The target is an AfaD family invasin from *Aeromonas*, possibly a single domain of it, numbered sequentially from the first residue shown: MAQLESPRVQDGHLLGRGRVMCGADHARFRVWMAPEYLAPDQQSYILTLVESQQARLQIRLQGHGWQKALPSESGIVRSGSESSAVFDIVAHGEQQILPGIYRLRVSGTCL
The binder is a nanobody, numbered the same way, and its starting sequence is: EVQLVESGGGVVQPGGSLRLSCVASRIIEIIVRMAWYRQTPGNQRDWLATISIVGTATYADSVKGRFTVSRDNAKNTVYLQMNSLRPEDTALYYCRDQFGRYWGQGTLVTVSS

The predicted pose of the binder on its target:
């Protein structure tokens, strides 16, 4: 079962989905991860296994209606006043993923 | 804290079906390989099925053809579809990262007439 030990994902493969929740009085959503997770390309993030800091998984945040934030802001933004917004977590580039759990610490705010 | 929550258990008659779910309770976790296990009192937990992040699945011989594991990464959820249930399938069912160390509370499946 060698293919199950370290599955290979293609660029853009959906890995998961997150939701940012907001109260009243906002015009847009913003989600991001802390700068220490940013990859050198400044457009993606590097996650590590919960149990091992040597295993890495490169991801990006995206989704319908989301746009890259301005250079002075990190992450992605989406216009809207809904009570919540959904964003996608996808593989950034083709890669093999070591088995285990990769945890995301995504911050979100409503503006 | 890594917590996976099993649900969907219940009481069903022989020949019936149930679908179990496994979801992270609080934070987004990407689990590359998720496995289902079951346990009866006084016995070790038995592995049933494993599914990878890309959907490749393997099964224990005891459940092949009756159980199907699947995942929906958009919902951060892994499922176990159980068909043609038998009394010997009565057990507490668990999901876990295949190499993880910690068990959740499980979800009870009872097959009785």
């Amino acid at each position: 079962m060698a293919q199950l030990e370290s599955p290979r994902v293609q660029d853009g493969h959906l890995l998961g989905r997150g939701r940012v929740m907001c109260g009243a009085d906002h015009a847009r959503f913003r989600v991001w991860m802390a700068p220490e997770y940013l990859a050198p390309d400044q457009q993606s993030y590097i996650l590590t296994l919960v149990e091992s800091q040597q295993a890495r998984l490169q991801i990006r945040l995206q989704g319908h209606g989301w746009q890259k934030a301005l250079p002075s802001e990190s992450g992605i933004v989406r216009s809207g006043s809904e009570s919540s917004a959904v964003f996608d977590i996808v593989a950034h580039g083709e890669q093999q993923i070591l088995p285990g759990i990769y945890r995301l610490r995504v911050s979100g705010t409503c503006l | 804290e890594v917590q996976l929550v099993e649900s969907g258990g219940g009481v069903v008659q022989p020949g019936g079906s149930l679908r179990l779910s496994c979801v992270a309770s609080r934070i987004i976790e990407i689990i590359v390989r998720m496995a289902w296990y079951r346990q009866t009192p006084g016995n070790q937990r038995d592995w049933l099925a494993t599914i990878s992040i890309v959907g490749t699945a393997t099964y224990a011989d005891s459940v092949k053809g009756r159980f199907t594991v699947s995942r929906d990464n958009a919902k951060n959820t892994v499922y176990l579809q159980m068909n043609s249930l038998r009394p010997e399938d009565t057990a507490l069912y668990y999901c876990r990262d295949q190499f993880g160390r910690y068990w959740g509370q499980g979800t009870l499946v009872t097959v009785s007439s």
Every structure and every verdict on binding below comes from computed prediction; nothing has been measured.

In trial 1, the p.Arg33Phe + p.Val54Leu variant is predicted to associate more readily with the target than the starting design, the first running best. Arg33, in the binder's CDR1, hydrogen-bonds through its side chain to the backbone of the target's Leu4 and Glu5 and lies against Leu4, Glu5 and Pro99. Phe33 gives up those hydrogen bonds and rests on Leu4, Pro7 and Pro99. In CDR2, Leu54 touches the same target residues as Val54 did: Pro7, Val9 and His13. A nonpolar ring probably suits this greasy patch better than a charged chain, though the two mutations are not separated here. Both are carried forward.

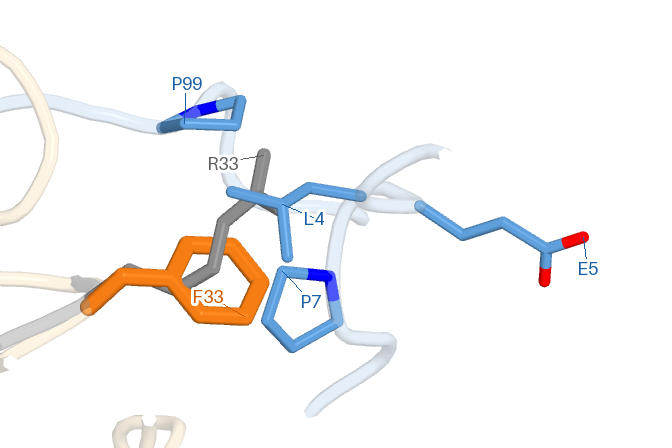
Close-up of p.Arg33Phe, with the old side chain in gray, the new one in orange and the target's Leu4, Glu5, Pro7 and Pro99 in blue. Throughout, dashed lines are the polar contacts of just the one model drawn; the text follows the consensus of the predictions, so the two can differ.

In trial 2, binding by the p.Phe99Tyr variant is predicted to resemble that of the running best. Position 99 is in the binder's CDR3, where Phe99 lies against the target's Leu4 and Pro99. Tyr99 keeps both contacts. Tyrosine is phenylalanine with an added hydroxyl, and that group seems neither to help nor to cost anything here. The running best is unchanged.

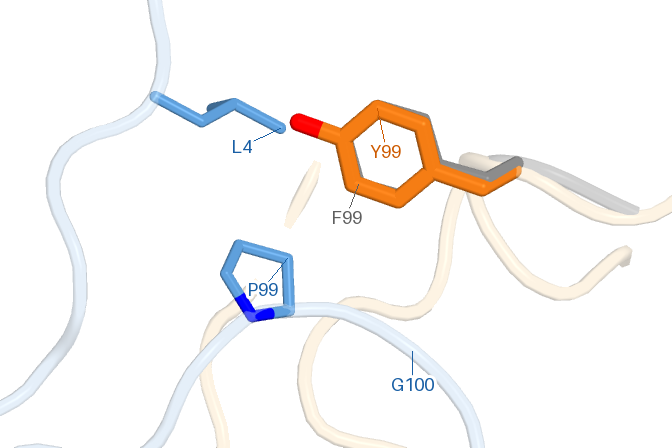
Close-up of p.Phe99Tyr beside the target's Leu4, Pro99 and Gly100.

In trial 3, the complex carrying p.Ile28Thr + p.Phe33Leu is predicted to be about as stable as the running best. Both positions are in CDR1. Ile28 touches the target's Ile89 and Leu104; Thr28 loses that packing but keeps a backbone-to-backbone hydrogen bond with Leu104. Leu33 stays on Leu4 and Pro99 but leaves Pro7, and the binder's Gln98 loses Leu4. Meanwhile the binder's Ile27 gains Gly16, Ile89 and Leu104, which may offset the losses. Since the mutations came together, one could be masking the other. Neither is kept.

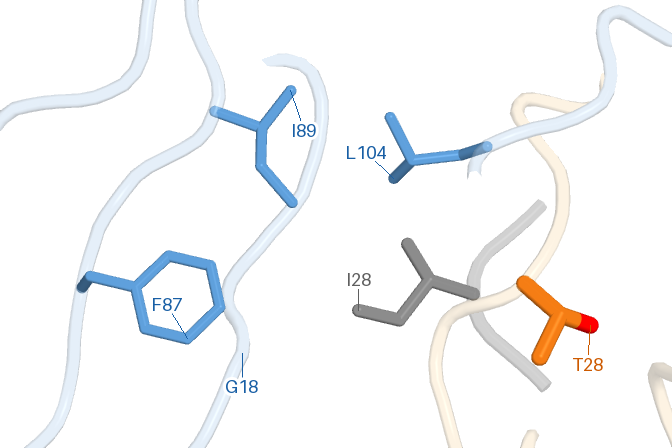
Close-up of p.Ile28Thr near the target's Gly18, Phe87, Ile89 and Leu104.

In trial 4, the p.Val32Leu variant, built from the running best, is predicted to be the stronger binder. Val32, in CDR1, meets the target's Pro7, Ile97, Pro99 and Tyr102 and shares a backbone-to-backbone hydrogen bond with Gly100. Leu32 keeps Ile97, Pro99 and Tyr102 but loses Pro7 and the hydrogen bond. Elsewhere contacts are traded: the binder's Ile27 gains Ile89 and Leu104, while its Glu29 loses Arg103. This exchange does not clearly explain the gain; leucine's extra nonpolar bulk may contribute. Leu32 is carried forward.

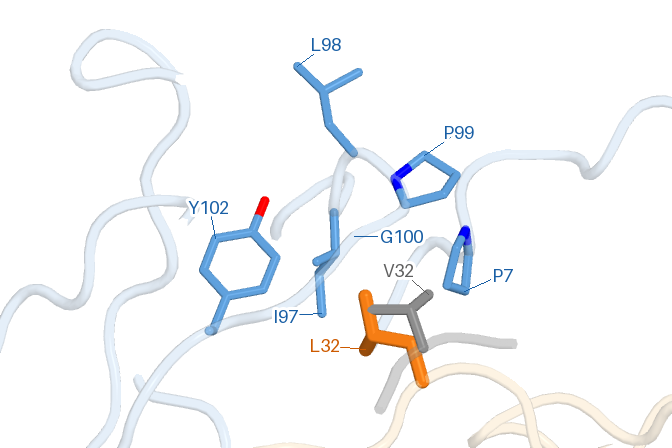
Close-up of p.Val32Leu among the target's Pro7, Ile97, Leu98, Pro99, Gly100 and Tyr102.

In trial 5, the p.Glu29Asp + p.Leu54Phe variant is predicted to associate far less readily than the running best. Beforehand, Glu29 in CDR1 touches the target's Ile101, and Leu54 in CDR2 sits on Pro7 and Val9. With both changed, the prediction offers no binding arrangement that can be trusted, so there are no new contacts to read. Aspartate keeps the charge on a shorter chain, while phenylalanine is bulkier than leucine; either change could be to blame. The running best stands.

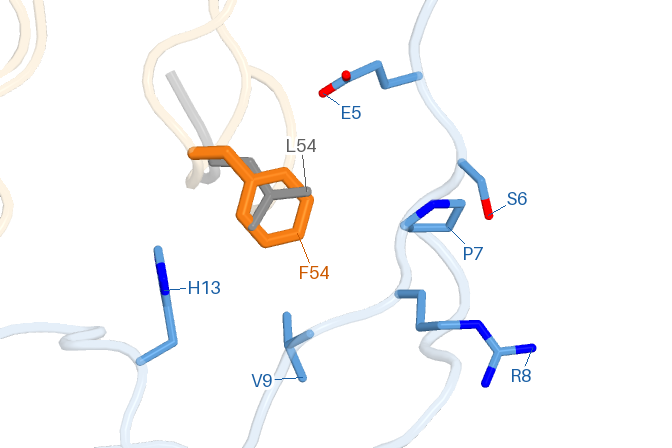
Close-up of p.Leu54Phe by the target's Glu5, Ser6, Pro7, Arg8, Val9 and His13.

In trial 6, binding by the p.Leu32Val + p.Phe33Leu variant is predicted to trail far behind that of the running best. Val32 regains the target's Pro7 and the backbone hydrogen bond with Gly100, while Leu33 holds Leu4 and Pro99 but not Pro7. The binder's Ile27 loses Ile89 and Leu104, and its Asn73 loses Leu14, yet Val2, Glu29 and Ile30 each gain a contact. The contacts alone do not account for so large a drop. Both new side chains are smaller, so lost nonpolar bulk is a possible reason. Neither mutation is kept.

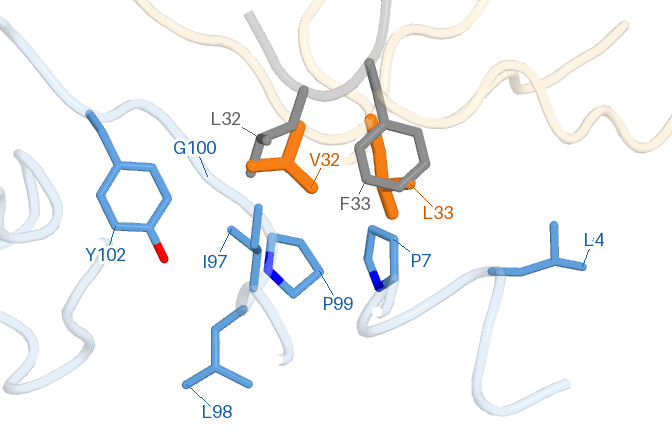
Close-up of p.Leu32Val + p.Phe33Leu with the target's Leu4, Pro7, Ile97, Leu98, Pro99, Gly100 and Tyr102.

In trial 7, the complex carrying p.Leu54Tyr is predicted to be far less stable than the running best. Leu54 rests on the target's Pro7 and Val9; with Tyr54, the modelled complex is too uncertain to assign contacts. This mutation stands alone, so the loss belongs to it. Tyrosine is larger and more polar than leucine, and either property may be unwelcome beside these nonpolar residues. Leu54 remains.

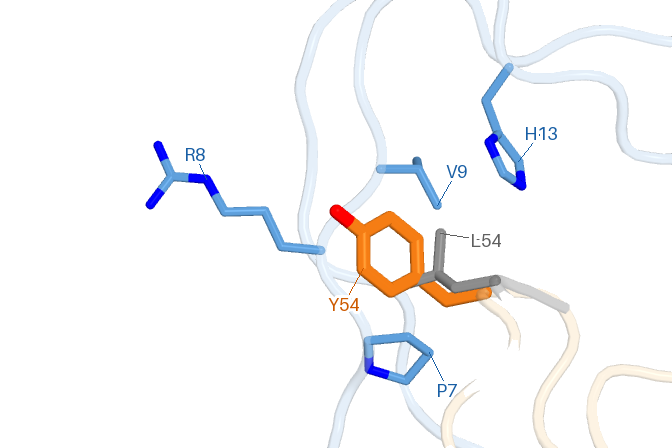
Close-up of p.Leu54Tyr facing the target's Pro7, Arg8, Val9 and His13.

In trial 8, the p.Ile30Gly + p.Phe99Thr variant, built from the running best, is predicted to be by far the weaker binder. Ile30, in CDR1, lies on the target's Leu15, Leu57 and Tyr102 and pairs backbone to backbone with Tyr102. Phe99 covers Leu4, Pro99, Gly100 and Ile101. No reliable placement emerges for the variant. Glycine has no side chain to bury and threonine is small and partly polar, so both probably give up nonpolar contact, in shares that cannot be told apart. Neither is kept.

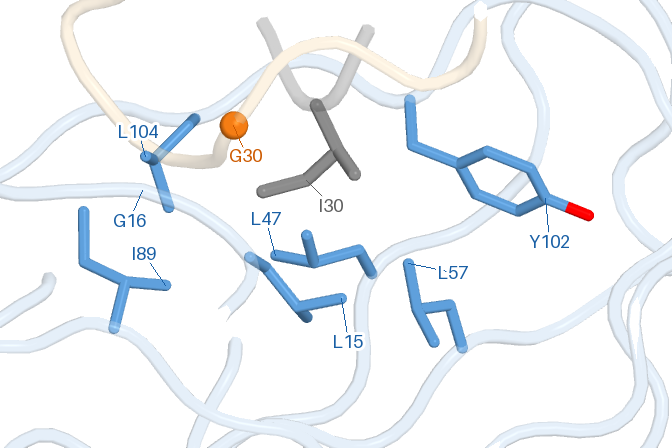
Close-up of p.Ile30Gly, the variant laid onto the earlier design's pose, near the target's Leu15, Gly16, Leu47, Leu57, Ile89, Tyr102 and Leu104.

In trial 9, the p.Phe33Leu variant is predicted to associate far less readily than the running best. Phe33 touches the target's Leu4, Pro7 and Pro99, whereas the Leu33 model is not dependable enough to show what replaces them. Here the mutation is alone, and leucine, though nonpolar, lacks the aromatic ring that may fill this site. The same change passed without loss in trial 3, alongside Thr28 and with Val32 in place, so its cost seems to depend on its surroundings. Phe33 stays.

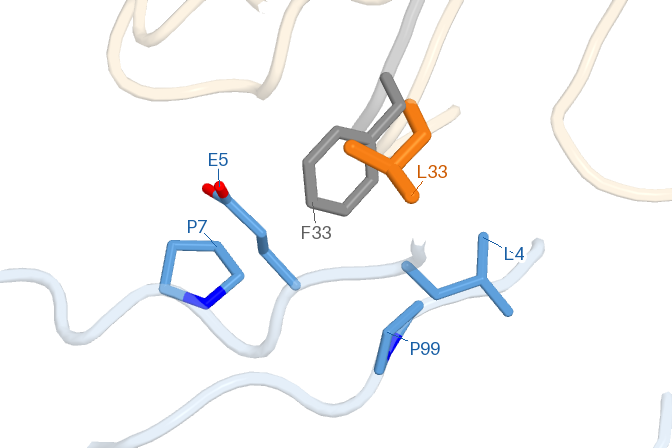
Close-up of p.Phe33Leu by the target's Leu4, Glu5, Pro7 and Pro99.

In trial 10, binding by the p.Ile28Thr + p.Gln98Tyr variant is predicted to surpass that of the running best. In the running best, Ile28 offers the target only its backbone hydrogen bond with Leu104, and Thr28 preserves it. In CDR3, Gln98 touches Met1 and Leu4, while Tyr98 touches Leu4 alone. The binder's Ile30 also gains Leu47. An aromatic ring may suit Leu4 better than glutamine's polar chain, but the pair is not separated. Both mutations are carried forward.

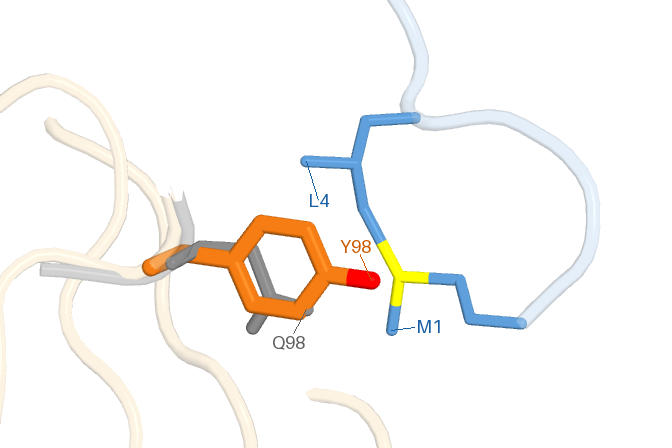
Close-up of p.Gln98Tyr with the target's Met1 and Leu4.

In trial 11, the complex carrying p.Ile30Ala + p.Leu32Phe is predicted to be far less stable than the running best. Ile30 spans the target's Leu15, Leu47, Leu57 and Tyr102, and Leu32 meets Ile97 and Tyr102. The variant's pose cannot be relied on. Alanine is probably too small to cover what isoleucine covers, while phenylalanine may be too large for its place; the pairing leaves both ideas open. The running best is unchanged.

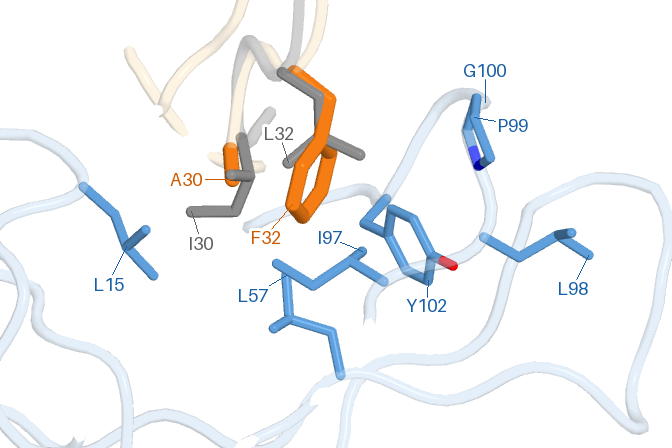
Close-up of p.Ile30Ala + p.Leu32Phe, the variant laid onto the earlier design's pose, near the target's Leu15, Leu57, Ile97, Leu98, Pro99, Gly100 and Tyr102.

In trial 12, the p.Leu54Phe + p.Phe99Lys variant, built from the running best, is predicted to be by far the weaker binder. Leu54 sits on the target's Pro7 and Val9, and Phe99 on Leu4, Pro99, Gly100 and Ile101. After the change, no convincing complex is modelled. Lysine would bring a positive charge to a largely nonpolar surface, a likely penalty, but Phe54 may share the blame. Neither is kept.

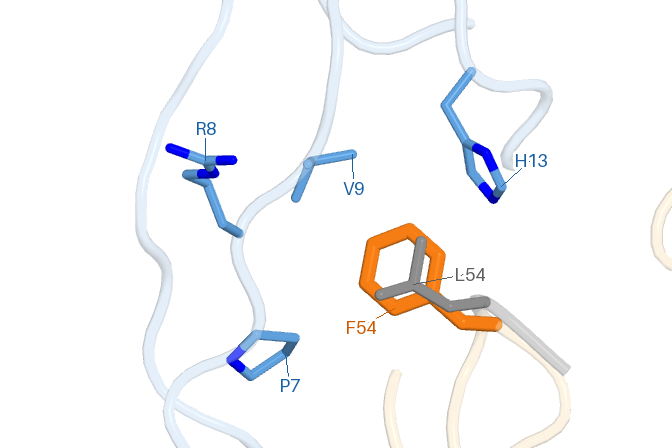
Close-up of p.Leu54Phe beside the target's Pro7, Arg8, Val9 and His13.

In trial 13, the p.Phe33Arg variant is predicted to associate less readily than the running best. Phe33's contacts with the target's Leu4, Pro7 and Pro99 give way to a marginal touch on Leu4 and Glu5, although the binder's Leu32 picks up Pro99. With nothing else altered, the loss is the mutation's own: a charged chain probably covers this nonpolar patch less well than an aromatic ring. Phe33 is retained.

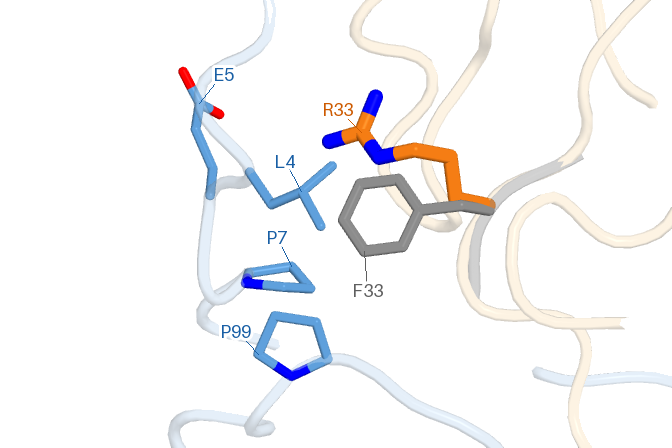
Close-up of p.Phe33Arg near the target's Leu4, Glu5, Pro7 and Pro99.

In trial 14, binding by the p.Phe99Tyr variant is predicted to resemble that of the running best. Tyr99 stays against the target's Pro99, Gly100 and Ile101. It exchanges packing on Leu4 for a side-chain hydrogen bond to that residue's backbone, and the gain and loss may roughly cancel. Phe99 remains in the running best.

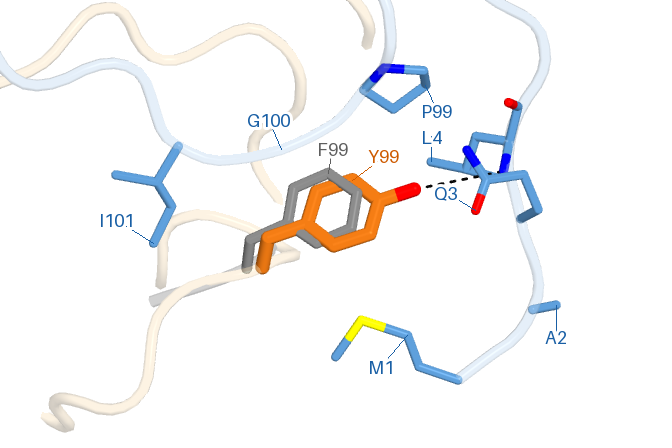
Close-up of p.Phe99Tyr among the target's Met1, Ala2, Gln3, Leu4, Pro99, Gly100 and Ile101.

In trial 15, the complex carrying p.Phe33Ile + p.Ile53Leu is predicted to be far less stable than the running best. Ile33 keeps only the target's Leu4, losing Pro7 and Pro99. In CDR2, Ile53 rests on Pro7 and Leu15 while its backbone hydrogen-bonds to His13; Leu53 stays on Leu15 and packs against His13, but loses Pro7 and the hydrogen bond. The binder's Leu54 also leaves Val9. Isoleucine's lack of a ring at position 33 may matter, but the two effects are entangled. Neither mutation is kept.

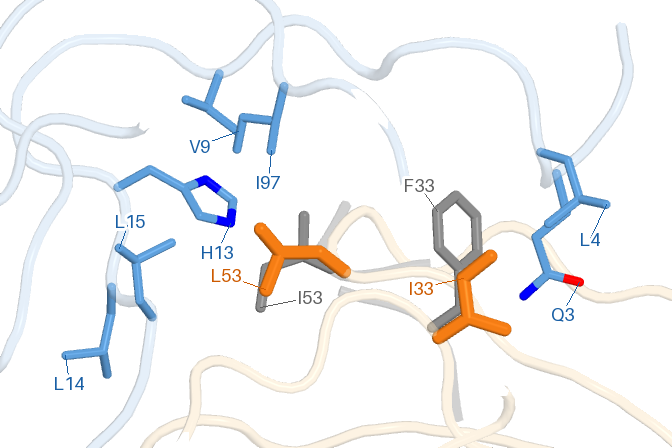
Close-up of p.Phe33Ile + p.Ile53Leu with the target's Gln3, Leu4, Val9, His13, Leu14, Leu15 and Ile97.

In trial 16, the p.Ile27Glu + p.Leu32Gly variant, built from the running best, is predicted to be by far the weaker binder. Ile27 had touched the target's Leu104, and Leu32 had touched Ile97 and Tyr102. The model now places the binder differently, and neither Glu27 nor Gly32 holds a lasting contact. One mutation puts charge where a nonpolar chain was, and the other removes a side chain; together they probably weaken CDR1's grip. The running best stands.

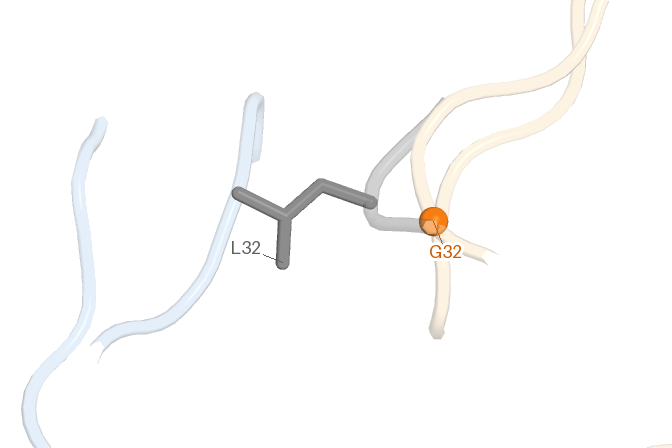
Close-up of p.Leu32Gly, with the old binder laid onto the new pose; no target residue lies close enough to be drawn.

The overall best is therefore the trial 10 variant, predicted to bind far better than the starting design. It carries p.Ile28Thr + p.Val32Leu + p.Arg33Phe + p.Val54Leu + p.Gln98Tyr: EVQLVESGGGVVQPGGSLRLSCVASRITEIILFMAWYRQTPGNQRDWLATISILGTATYADSVKGRFTVSRDNAKNTVYLQMNSLRPEDTALYYCRDYFGRYWGQGTLVTVSS

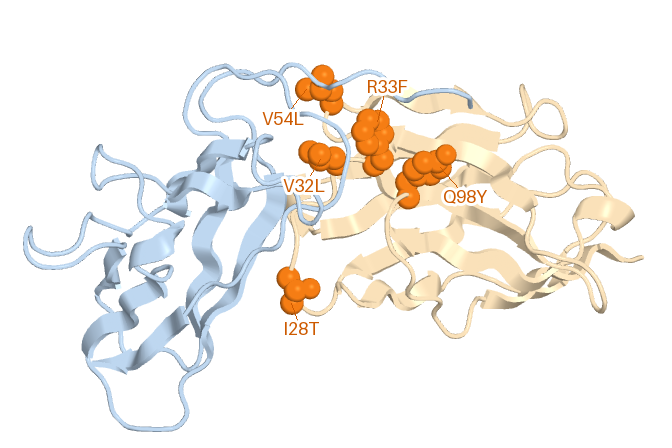
The whole final complex, with the target in pale blue, the binder in pale orange and the side chains that differ from the start as orange spheres.

For this target, the predictions favor a largely nonpolar binding face built on CDR1, with support from CDR2 and CDR3. At position 33 they favor phenylalanine: arginine alone is worse, and leucine alone far worse, though leucine was tolerated once in another setting. Position 32 favors leucine over valine; phenylalanine and glycine appear only in failed pairs. Position 54 favors leucine, since tyrosine alone is costly and phenylalanine fails in both of its pairs. Position 99 accepts phenylalanine or tyrosine equally, while threonine and lysine are doubtful.

Isoleucine at 30 covers the target's Leu15, Leu47, Leu57 and Tyr102, and the smaller replacements fail, though never tested alone. Isoleucine at 27 and 53 also looks worth keeping, on similarly paired evidence. Threonine at 28 and tyrosine at 98 work as a pair, with unknown shares. Glu29, modelled in a salt bridge with the target's Arg103, is best left alone, as are Asn73 and Asn76, whose side chains hydrogen-bond to the backbone of the target's Leu14 and Arg17; neither asparagine was varied. What to avoid, on these predictions, is charge at position 33, a bulky ring at 54, and any trimming of the nonpolar side chains in CDR1 that meet the target.